Nanobody recognition of an SprT-like domain-containing protein from Rhizobium rosettiformans

Target sequence: MSETKRKQRKKNADKVRWLDQGWQPVFIGFCPSQKAWDREMKRLGITPPEPYPTTAGRMTTFDYKGSKTVCLVTIQDGCEKEHSLSEIIGLIVHEAMHVWQRILLDIGEHDGASMELEAYAMQQIVMMLMNAFEETRGLPKA

Starting nanobody, numbered sequentially along the chain: EVQLVESGGGLVQAGGSLRLSCVASGISLEGSMLAWYRQPPGNERDWVATIYESSALYADSVKGRFTVSRDNAKNTLYLQMNSLEPEDTATYYCWDTKASIWGQGTLVTVSS

Here is the predicted structure of the unmutated complex.
Amino acid sequence: MSETKRKQRKKNADKVRWLDQGWQPVFIGFCPSQKAWDREMKRLGITPPEPYPTTAGRMTTFDYKGSKTVCLVTIQDGCEKEHSLSEIIGLIVHEAMHVWQRILLDIGEHDGASMELEAYAMQQIVMMLMNAFEETRGLPKA
Amino acid sequence: EVQLVESGGGLVQAGGSLRLSCVASGISLEGSMLAWYRQPPGNERDWVATIYESSALYADSVKGRFTVSRDNAKNTLYLQMNSLEPEDTATYYCWDTKASIWGQGTLVTVSS
């Protein structure tokens, strides 16, 4: 079963995993690989294409023509072999915060959201990014 | 079965007010993150407001004019719309994040 899950994760990593949600006014995606990144740059019509990030974690934004902001989160290729689960979670929380900061910017919320709304929104973004990471890259042992 | 039913839409002159309601059945709205969206004729759906417990966020275009609120005892989400403008013309939808469902919508038409 381990090899079957590994093959499914490789297939899942061929494209961006979009976070389905009803309320956030931006598109949020986890981009698991160079292949998925190149595909998305072509789909968005980015010319010349933005280089695939090589940093440990990155949140990159694009303007979607006539519509909304696209937030793409990347985590460095192979980091699940080099980092603990807690370190991977820390990276994803960091990038989730950048997503939330961009949402606030886009809706003109200069003073921030209430503490409870922000906490719940962060919980949702982090959970969805972690699920996308697991489905495409797997999780290291704790 | 879970349903959300929006109501309170109608025709109103610019500068007027309306209060929209979204009544849930088959699910409790308590503890949910809830949102209002609107779809102007011939356009894509736009986010309007989100509420969690008593805290809310608003799209820039409606801040200061619209207020979202909830009544857990009536299992109802509200949108109070004041100082309405023709650009507010749309079908308004409520959304419950927990159930991931939409209502059928209620039409608001603002005439100049």

All structures and binding effects described here were predicted from computer models, not measured.

Round 1. In essence, L57I and S100Q pushed predicted binding upward, and the variant became the baseline. In the binder's CDR2, Leu57 had rested against target Trp23, Ile107, Glu109, Ala113 and Leu117, whereas Ile57 kept only Ile107 and Leu117. In CDR3, Ser100 had made no lasting contact, but the longer Gln100 hydrogen-bonded to the backbone of target Gln21. That bond was a plausible source of the gain, although neither replacement was tested alone.

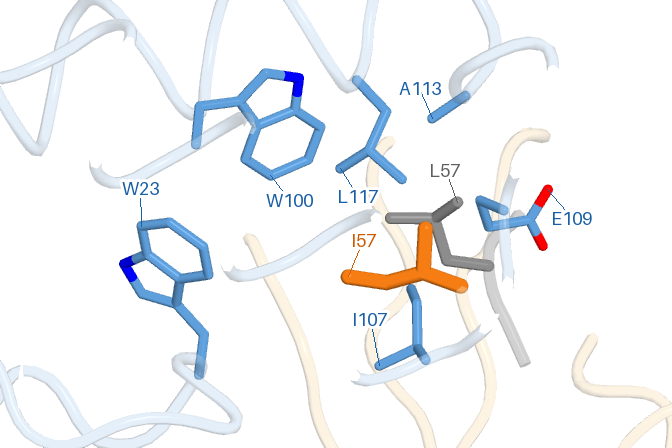
L57I with target Trp23, Ile107 and Leu117; in close-ups the old side chain is gray, the new one orange and the target's residues blue. In every panel, a dashed line is a polar contact in that particular model; only those that persist from model to model count as bonds in the text.

Round 2. The variant carrying Y52E and Y58W showed a large loss of predicted affinity and could not be placed reliably on the target. In the baseline's CDR2, Tyr52 lay against target Leu117 and Tyr120, while Tyr58 only grazed Ile107. Glutamate probably suited that greasy helical surface poorly, especially with the target's acidic Glu116 nearby, though the tryptophan may have contributed.

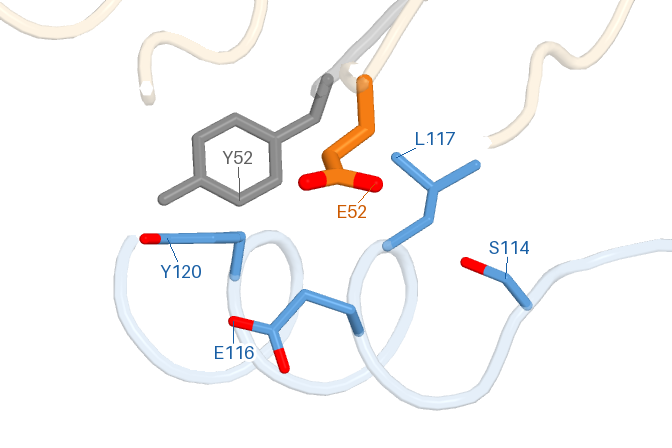
Y52E with target Glu116, Leu117 and Tyr120.

Round 3. The binder was changed by E53Q and T97N, and what followed was impaired binding in the model. Gln53 removed a like-charge pairing between CDR2 and target Glu116. In CDR3, Asn97 kept threonine's contact with target Gln21, added a hydrogen bond to it and reached Trp23. However, binder Gln100 lost its backbone bond to Gln21, and Met33 lost touch with target Ala121. These losses may have outweighed the local gains.

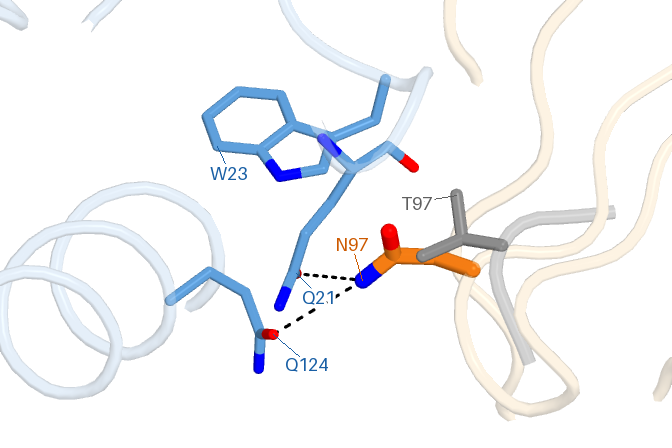
T97N with target Gln21, Trp23 and Gln124.

Round 4. The I57E, T97M and Q100R replacements seemed to hurt predicted binding badly, leaving no trustworthy model of the complex. Ile57 had covered target Ile107 and Leu117, and Thr97 and Gln100 had both engaged target Gln21. Putting a carboxylate against hydrocarbon side chains was a likely cost, but it could not be separated from the CDR3 changes.

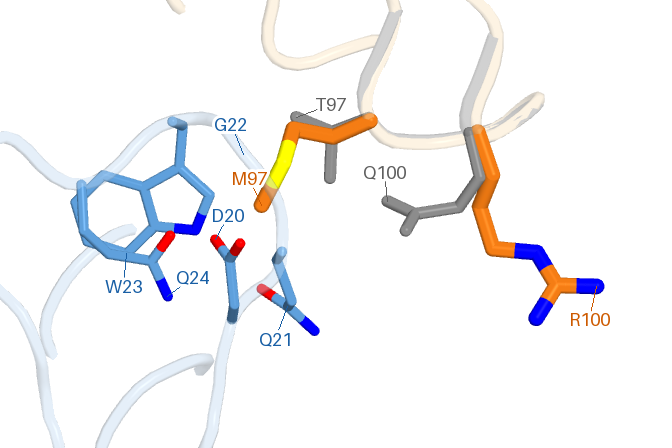
T97M and Q100R, laid onto the earlier design's pose, with target Gln21, Gly22 and Trp23.

Round 5. Together, T50I, A56P and I57F drove predicted binding sharply downward, and the binder's position became uncertain. In CDR2, Thr50 had touched target Trp23 and bonded to its backbone, Ala56 had brushed Leu117, and Ile57 had met Ile107 and Leu117. The larger side chains may have crowded this patch, or proline may have distorted the loop.

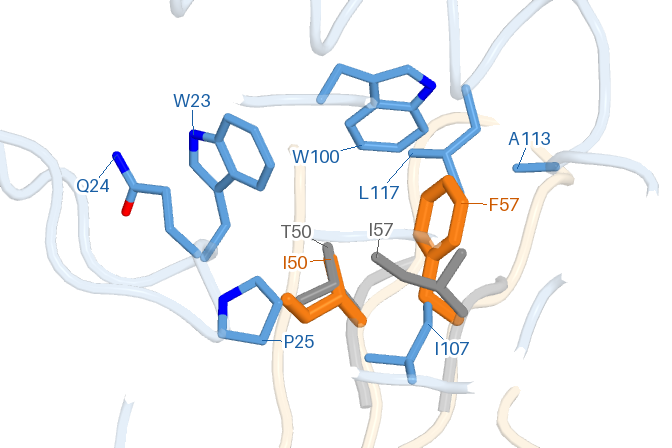
I57F and T50I, laid onto the earlier design's pose, with target Trp23, Ile107 and Leu117.

Round 6. The variant with T50V and Y52F lost predicted affinity. Each replacement removed a hydroxyl group. Val50 still touched target Trp23 but could not bond to its backbone, and Phe52 kept target Tyr120 while losing Leu117. The binder's framework gained contacts with Trp23, but Tyr37 and Trp95 lost backbone bonds to target Gly22 and Gln21, respectively. The thinner coverage of the helix offered one possible explanation.

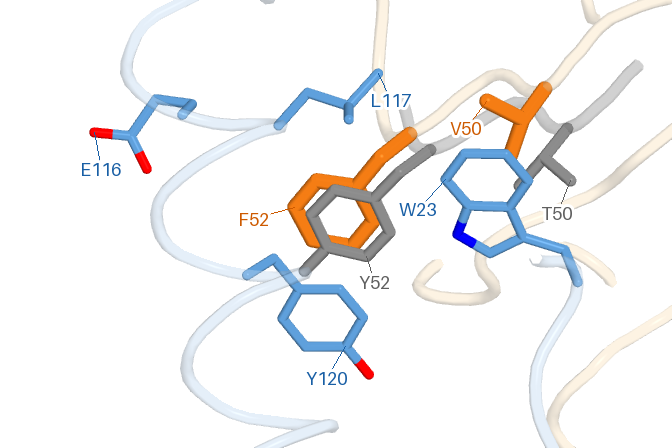
Y52F and T50V with target Trp23, Leu117 and Tyr120.

Round 7. The binder received M33L, T97S and Q100R. The result was severe impairment of predicted binding, with no dependable binding arrangement. Met33 of CDR1 had bridged target Trp23, Tyr120 and Ala121, a span that branched leucine might fit less well than flexible methionine. The CDR3 residues that engaged target Gln21 changed too, so the cause remained open.

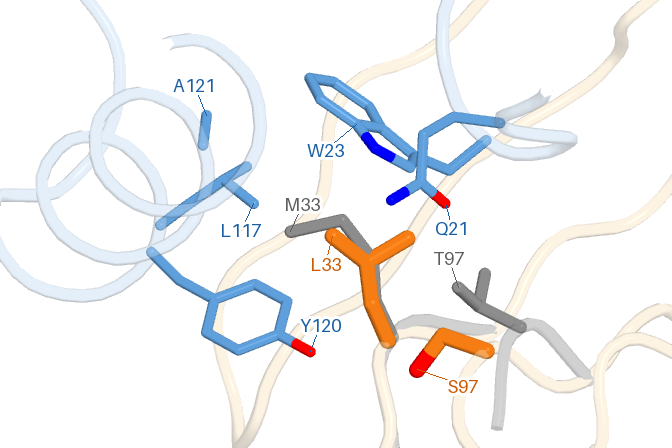
M33L and T97S with target Gln21, Trp23, Tyr120 and Ala121.

Round 8. The Y52V and A56S changes appeared to weaken modelled binding. Val52 still reached target Leu117 and Tyr120, and Ser56 skimmed Leu117 as alanine had. The only contact lost was between binder Thr97 and target Gln21. The contacts explained little here, although valine presumably covered less of the helix than a tyrosine ring.

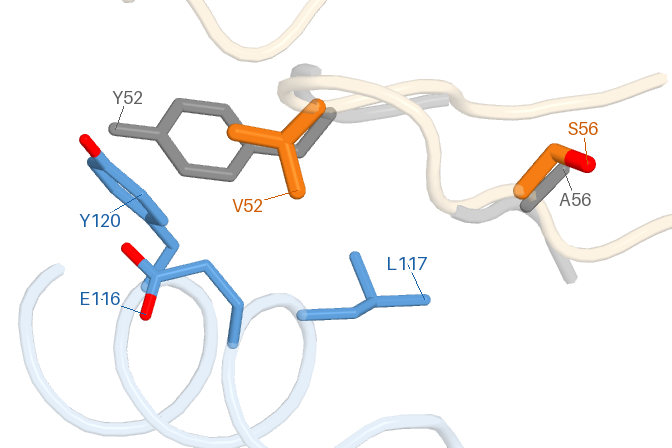
Y52V and A56S with target Glu116, Leu117 and Tyr120.

Round 9. In essence, S55L and Y58N sent predicted binding far downward, and no convincing complex emerged. Ser55 of CDR2 had hydrogen-bonded to target Ser114 and leaned on Leu117, while Tyr58 lay at the margin, near target Ile107. Leucine may have been too bulky for the serine's place, or losing Tyr58 may have unsettled the loop.

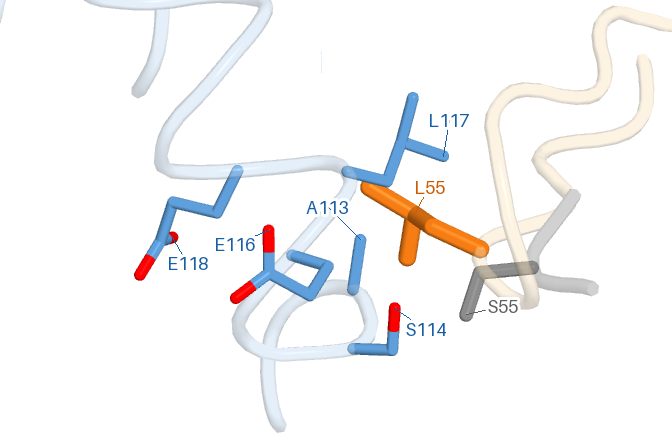
S55L, laid onto the earlier design's pose, with target Ser114, Glu116 and Leu117.

Round 10. The variant combining A35Q, Y52G and T97P suffered a large predicted affinity loss and had no reliable placement. Ala35 of CDR1 had sat just within reach of target Gly22 and Trp23, where glutamine may have lacked room. Glycine removed the ring that had covered target Leu117 and Tyr120, and proline constrained the backbone where Thr97 had met target Gln21. Any of these could have been responsible.

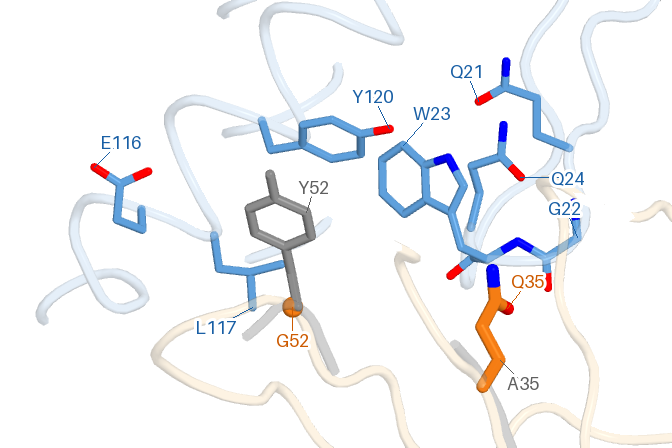
Y52G and A35Q, laid onto the earlier design's pose, with target Gly22, Trp23, Leu117 and Tyr120.

Round 11. The binder was changed by T50V, S55G and T97Q. Predicted binding was enhanced, and this variant became the baseline. Val50 gave up threonine's bond to the backbone of target Trp23, but Gln97 now bonded to that residue's backbone while still touching Gln21. Gly55 lost serine's bond to target Ser114. As in round 6, which also included T50V, binder Tyr37 switched its backbone bond from target Gly22 to Trp23, and binder Trp47 gained contact with Trp23. A better hold on this tryptophan may have repaid the lost bonds, though no single replacement could be credited.

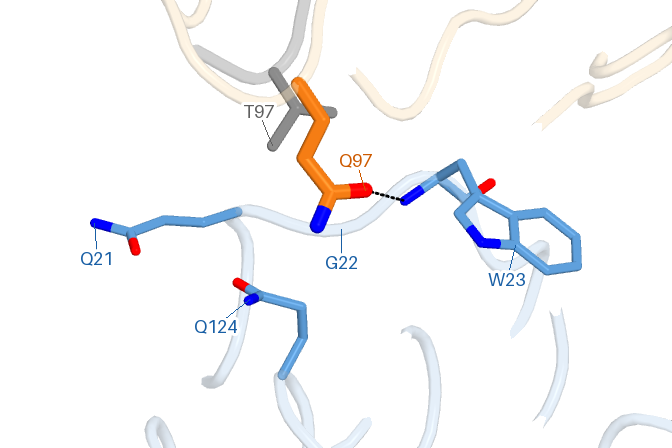
T97Q with target Gln21, Gly22 and Trp23.

Round 12. The Y52S and Q97N changes seemed to do great harm to predicted binding, and the model of the complex became unreliable. Tyr52 had by now spanned target Glu116, Leu117 and Tyr120, a surface serine was probably too small to cover. Asparagine, one methylene shorter than glutamine, may also have fallen short of the target Trp23 backbone.

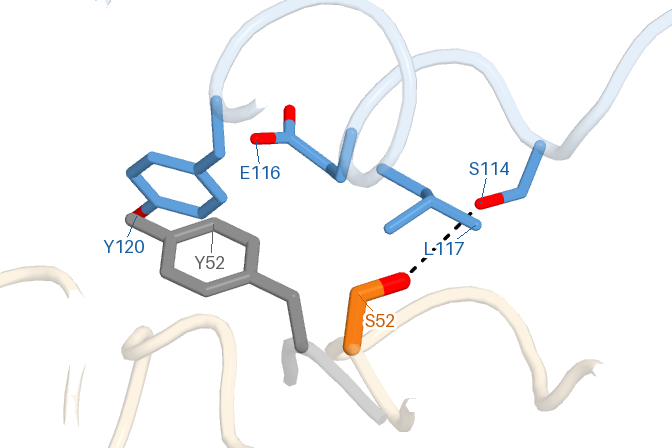
Y52S with target Glu116, Leu117 and Tyr120.

Round 13. Overall, A56I and I57N pushed predicted binding steeply downward, with no well-defined docking position. In this baseline, Ile57 nestled among target Trp23, Ile107, Glu109, Ala113 and Leu117. A polar amide would probably shed water there without finding adequate partners. Isoleucine also added bulk where Ala56 had only skirted target Leu117.

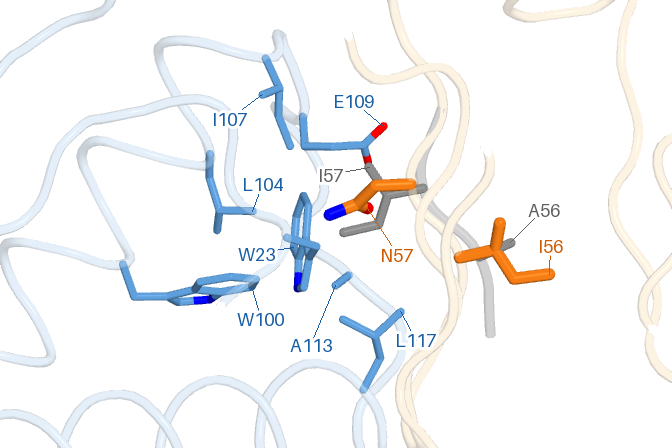
I57N and A56I, laid onto the earlier design's pose, with target Trp23, Ile107, Ala113 and Leu117.

Round 14. The variant bearing V50I and G55Y gave a large drop in predicted affinity and could not be positioned with confidence. Val50 had rested on target Trp23, and Gly55 had passed close to Ser114 and Leu117. The result echoed rounds 5 and 9, suggesting limited room at one or both positions, though neither enlargement was ever tested alone.

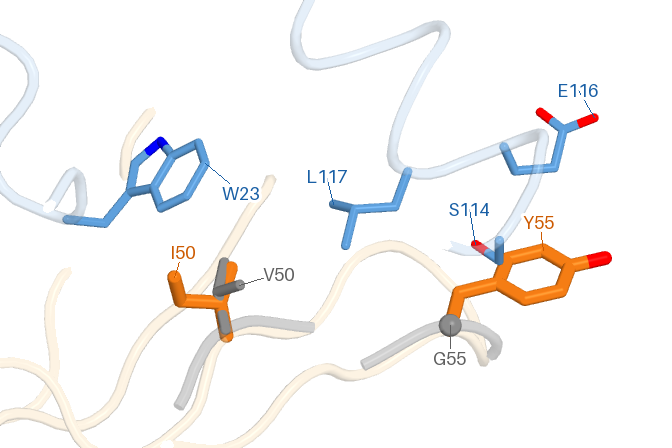
G55Y and V50I with target Trp23, Ser114 and Leu117.

Round 15. The binder took on S28T and I57L, and what followed was stronger predicted binding and a new baseline. Position 28 in CDR1 made no persistent target contact as either serine or threonine. The restored Leu57 kept all of isoleucine's partners and also reached target Trp100. Branching farther from the backbone probably let it fill this hydrophobic patch better, although an indirect effect of Thr28 was not excluded.

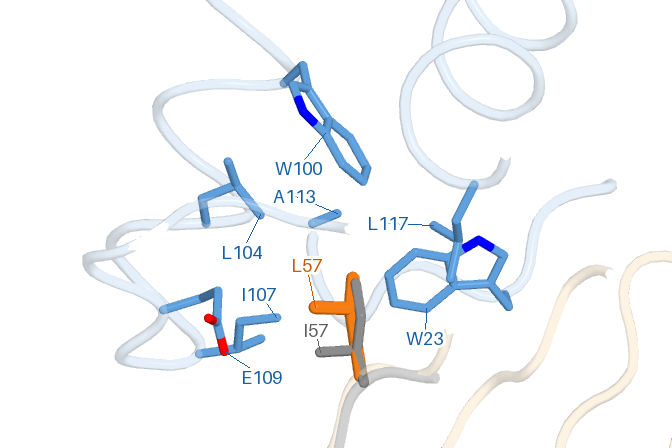
I57L with target Trp23, Trp100, Ile107 and Leu117.

Round 16. The Y52D and L57I replacements appeared to damage predicted binding severely, and no credible complex was obtained. Isoleucine displaced the leucine that had reached target Trp100, but earlier baselines had tolerated it. Aspartate was therefore the likelier cause, since it put a short, negative side chain where Tyr52 had covered target Glu116, Leu117 and Tyr120.

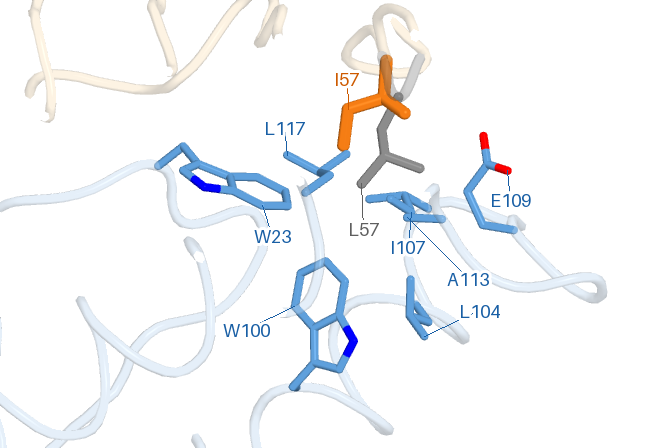
L57I with target Trp23, Trp100, Ile107 and Leu117.

Round 17. In essence, V50T and Q97S moved predicted binding far downward. Thr50 regained its bond to the backbone of target Trp23, and the binder's framework added backbone bonds to Gly22 and Trp23. Ser97, however, lost glutamine's bond to Trp23 and merely brushed target Tyr120. Binder Gln100 let go of target Gln21, and Leu57 parted from Trp23. The new hydrogen bonds apparently could not make up for the loosened grip of the CDR loops.

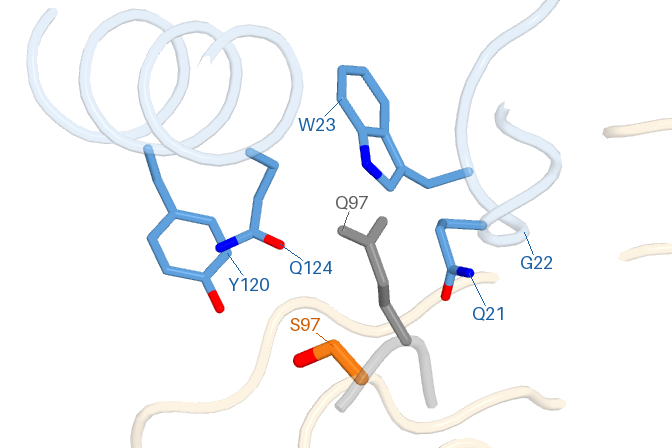
Q97S with target Gln21, Trp23 and Tyr120.

The best design was the baseline from round 15, which carried S28T, T50V, S55G, T97Q and S100Q, with position 57 back to leucine. Its predicted binding was far better than that of the starting nanobody, and its interface was modelled with confidence.

Final sequence: EVQLVESGGGLVQAGGSLRLSCVASGITLEGSMLAWYRQPPGNERDWVAVIYESGALYADSVKGRFTVSRDNAKNTLYLQMNSLEPEDTATYYCWDQKAQIWGQGTLVTVSS

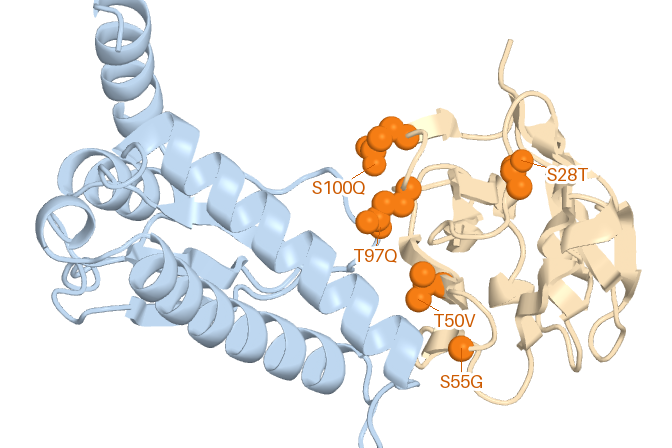
The whole final complex, with the target pale blue, the binder pale orange and side chains that differ from the start as orange spheres.

The predictions favored a binder that surrounded target Trp23 with nonpolar side chains, here Met33, Trp47, Val50, Leu57 and Trp95. They also favored hydrogen bonds to the backbone of that same target loop, from binder Tyr37 and Gln97 to Trp23 and from Gln100 to Gln21. Against the target's helices, the preferred residues were tyrosine at binder position 52, covering Glu116, Leu117 and Tyr120, and a medium-sized aliphatic residue at 57, with leucine reaching Trp100 as well as Ile107 and Leu117. Framework Lys63, which was never varied, supplied a salt bridge to target Glu109 and bonds to the backbone of Ile107 and Gly108.

The predictions disfavored variants that replaced binder Tyr52, put a polar, charged or aromatic residue at 57, enlarged 50 beyond valine or 55 beyond serine, shortened Gln97, or placed arginine at 100. Because replacements always came in groups, each of these preferences remained an inference.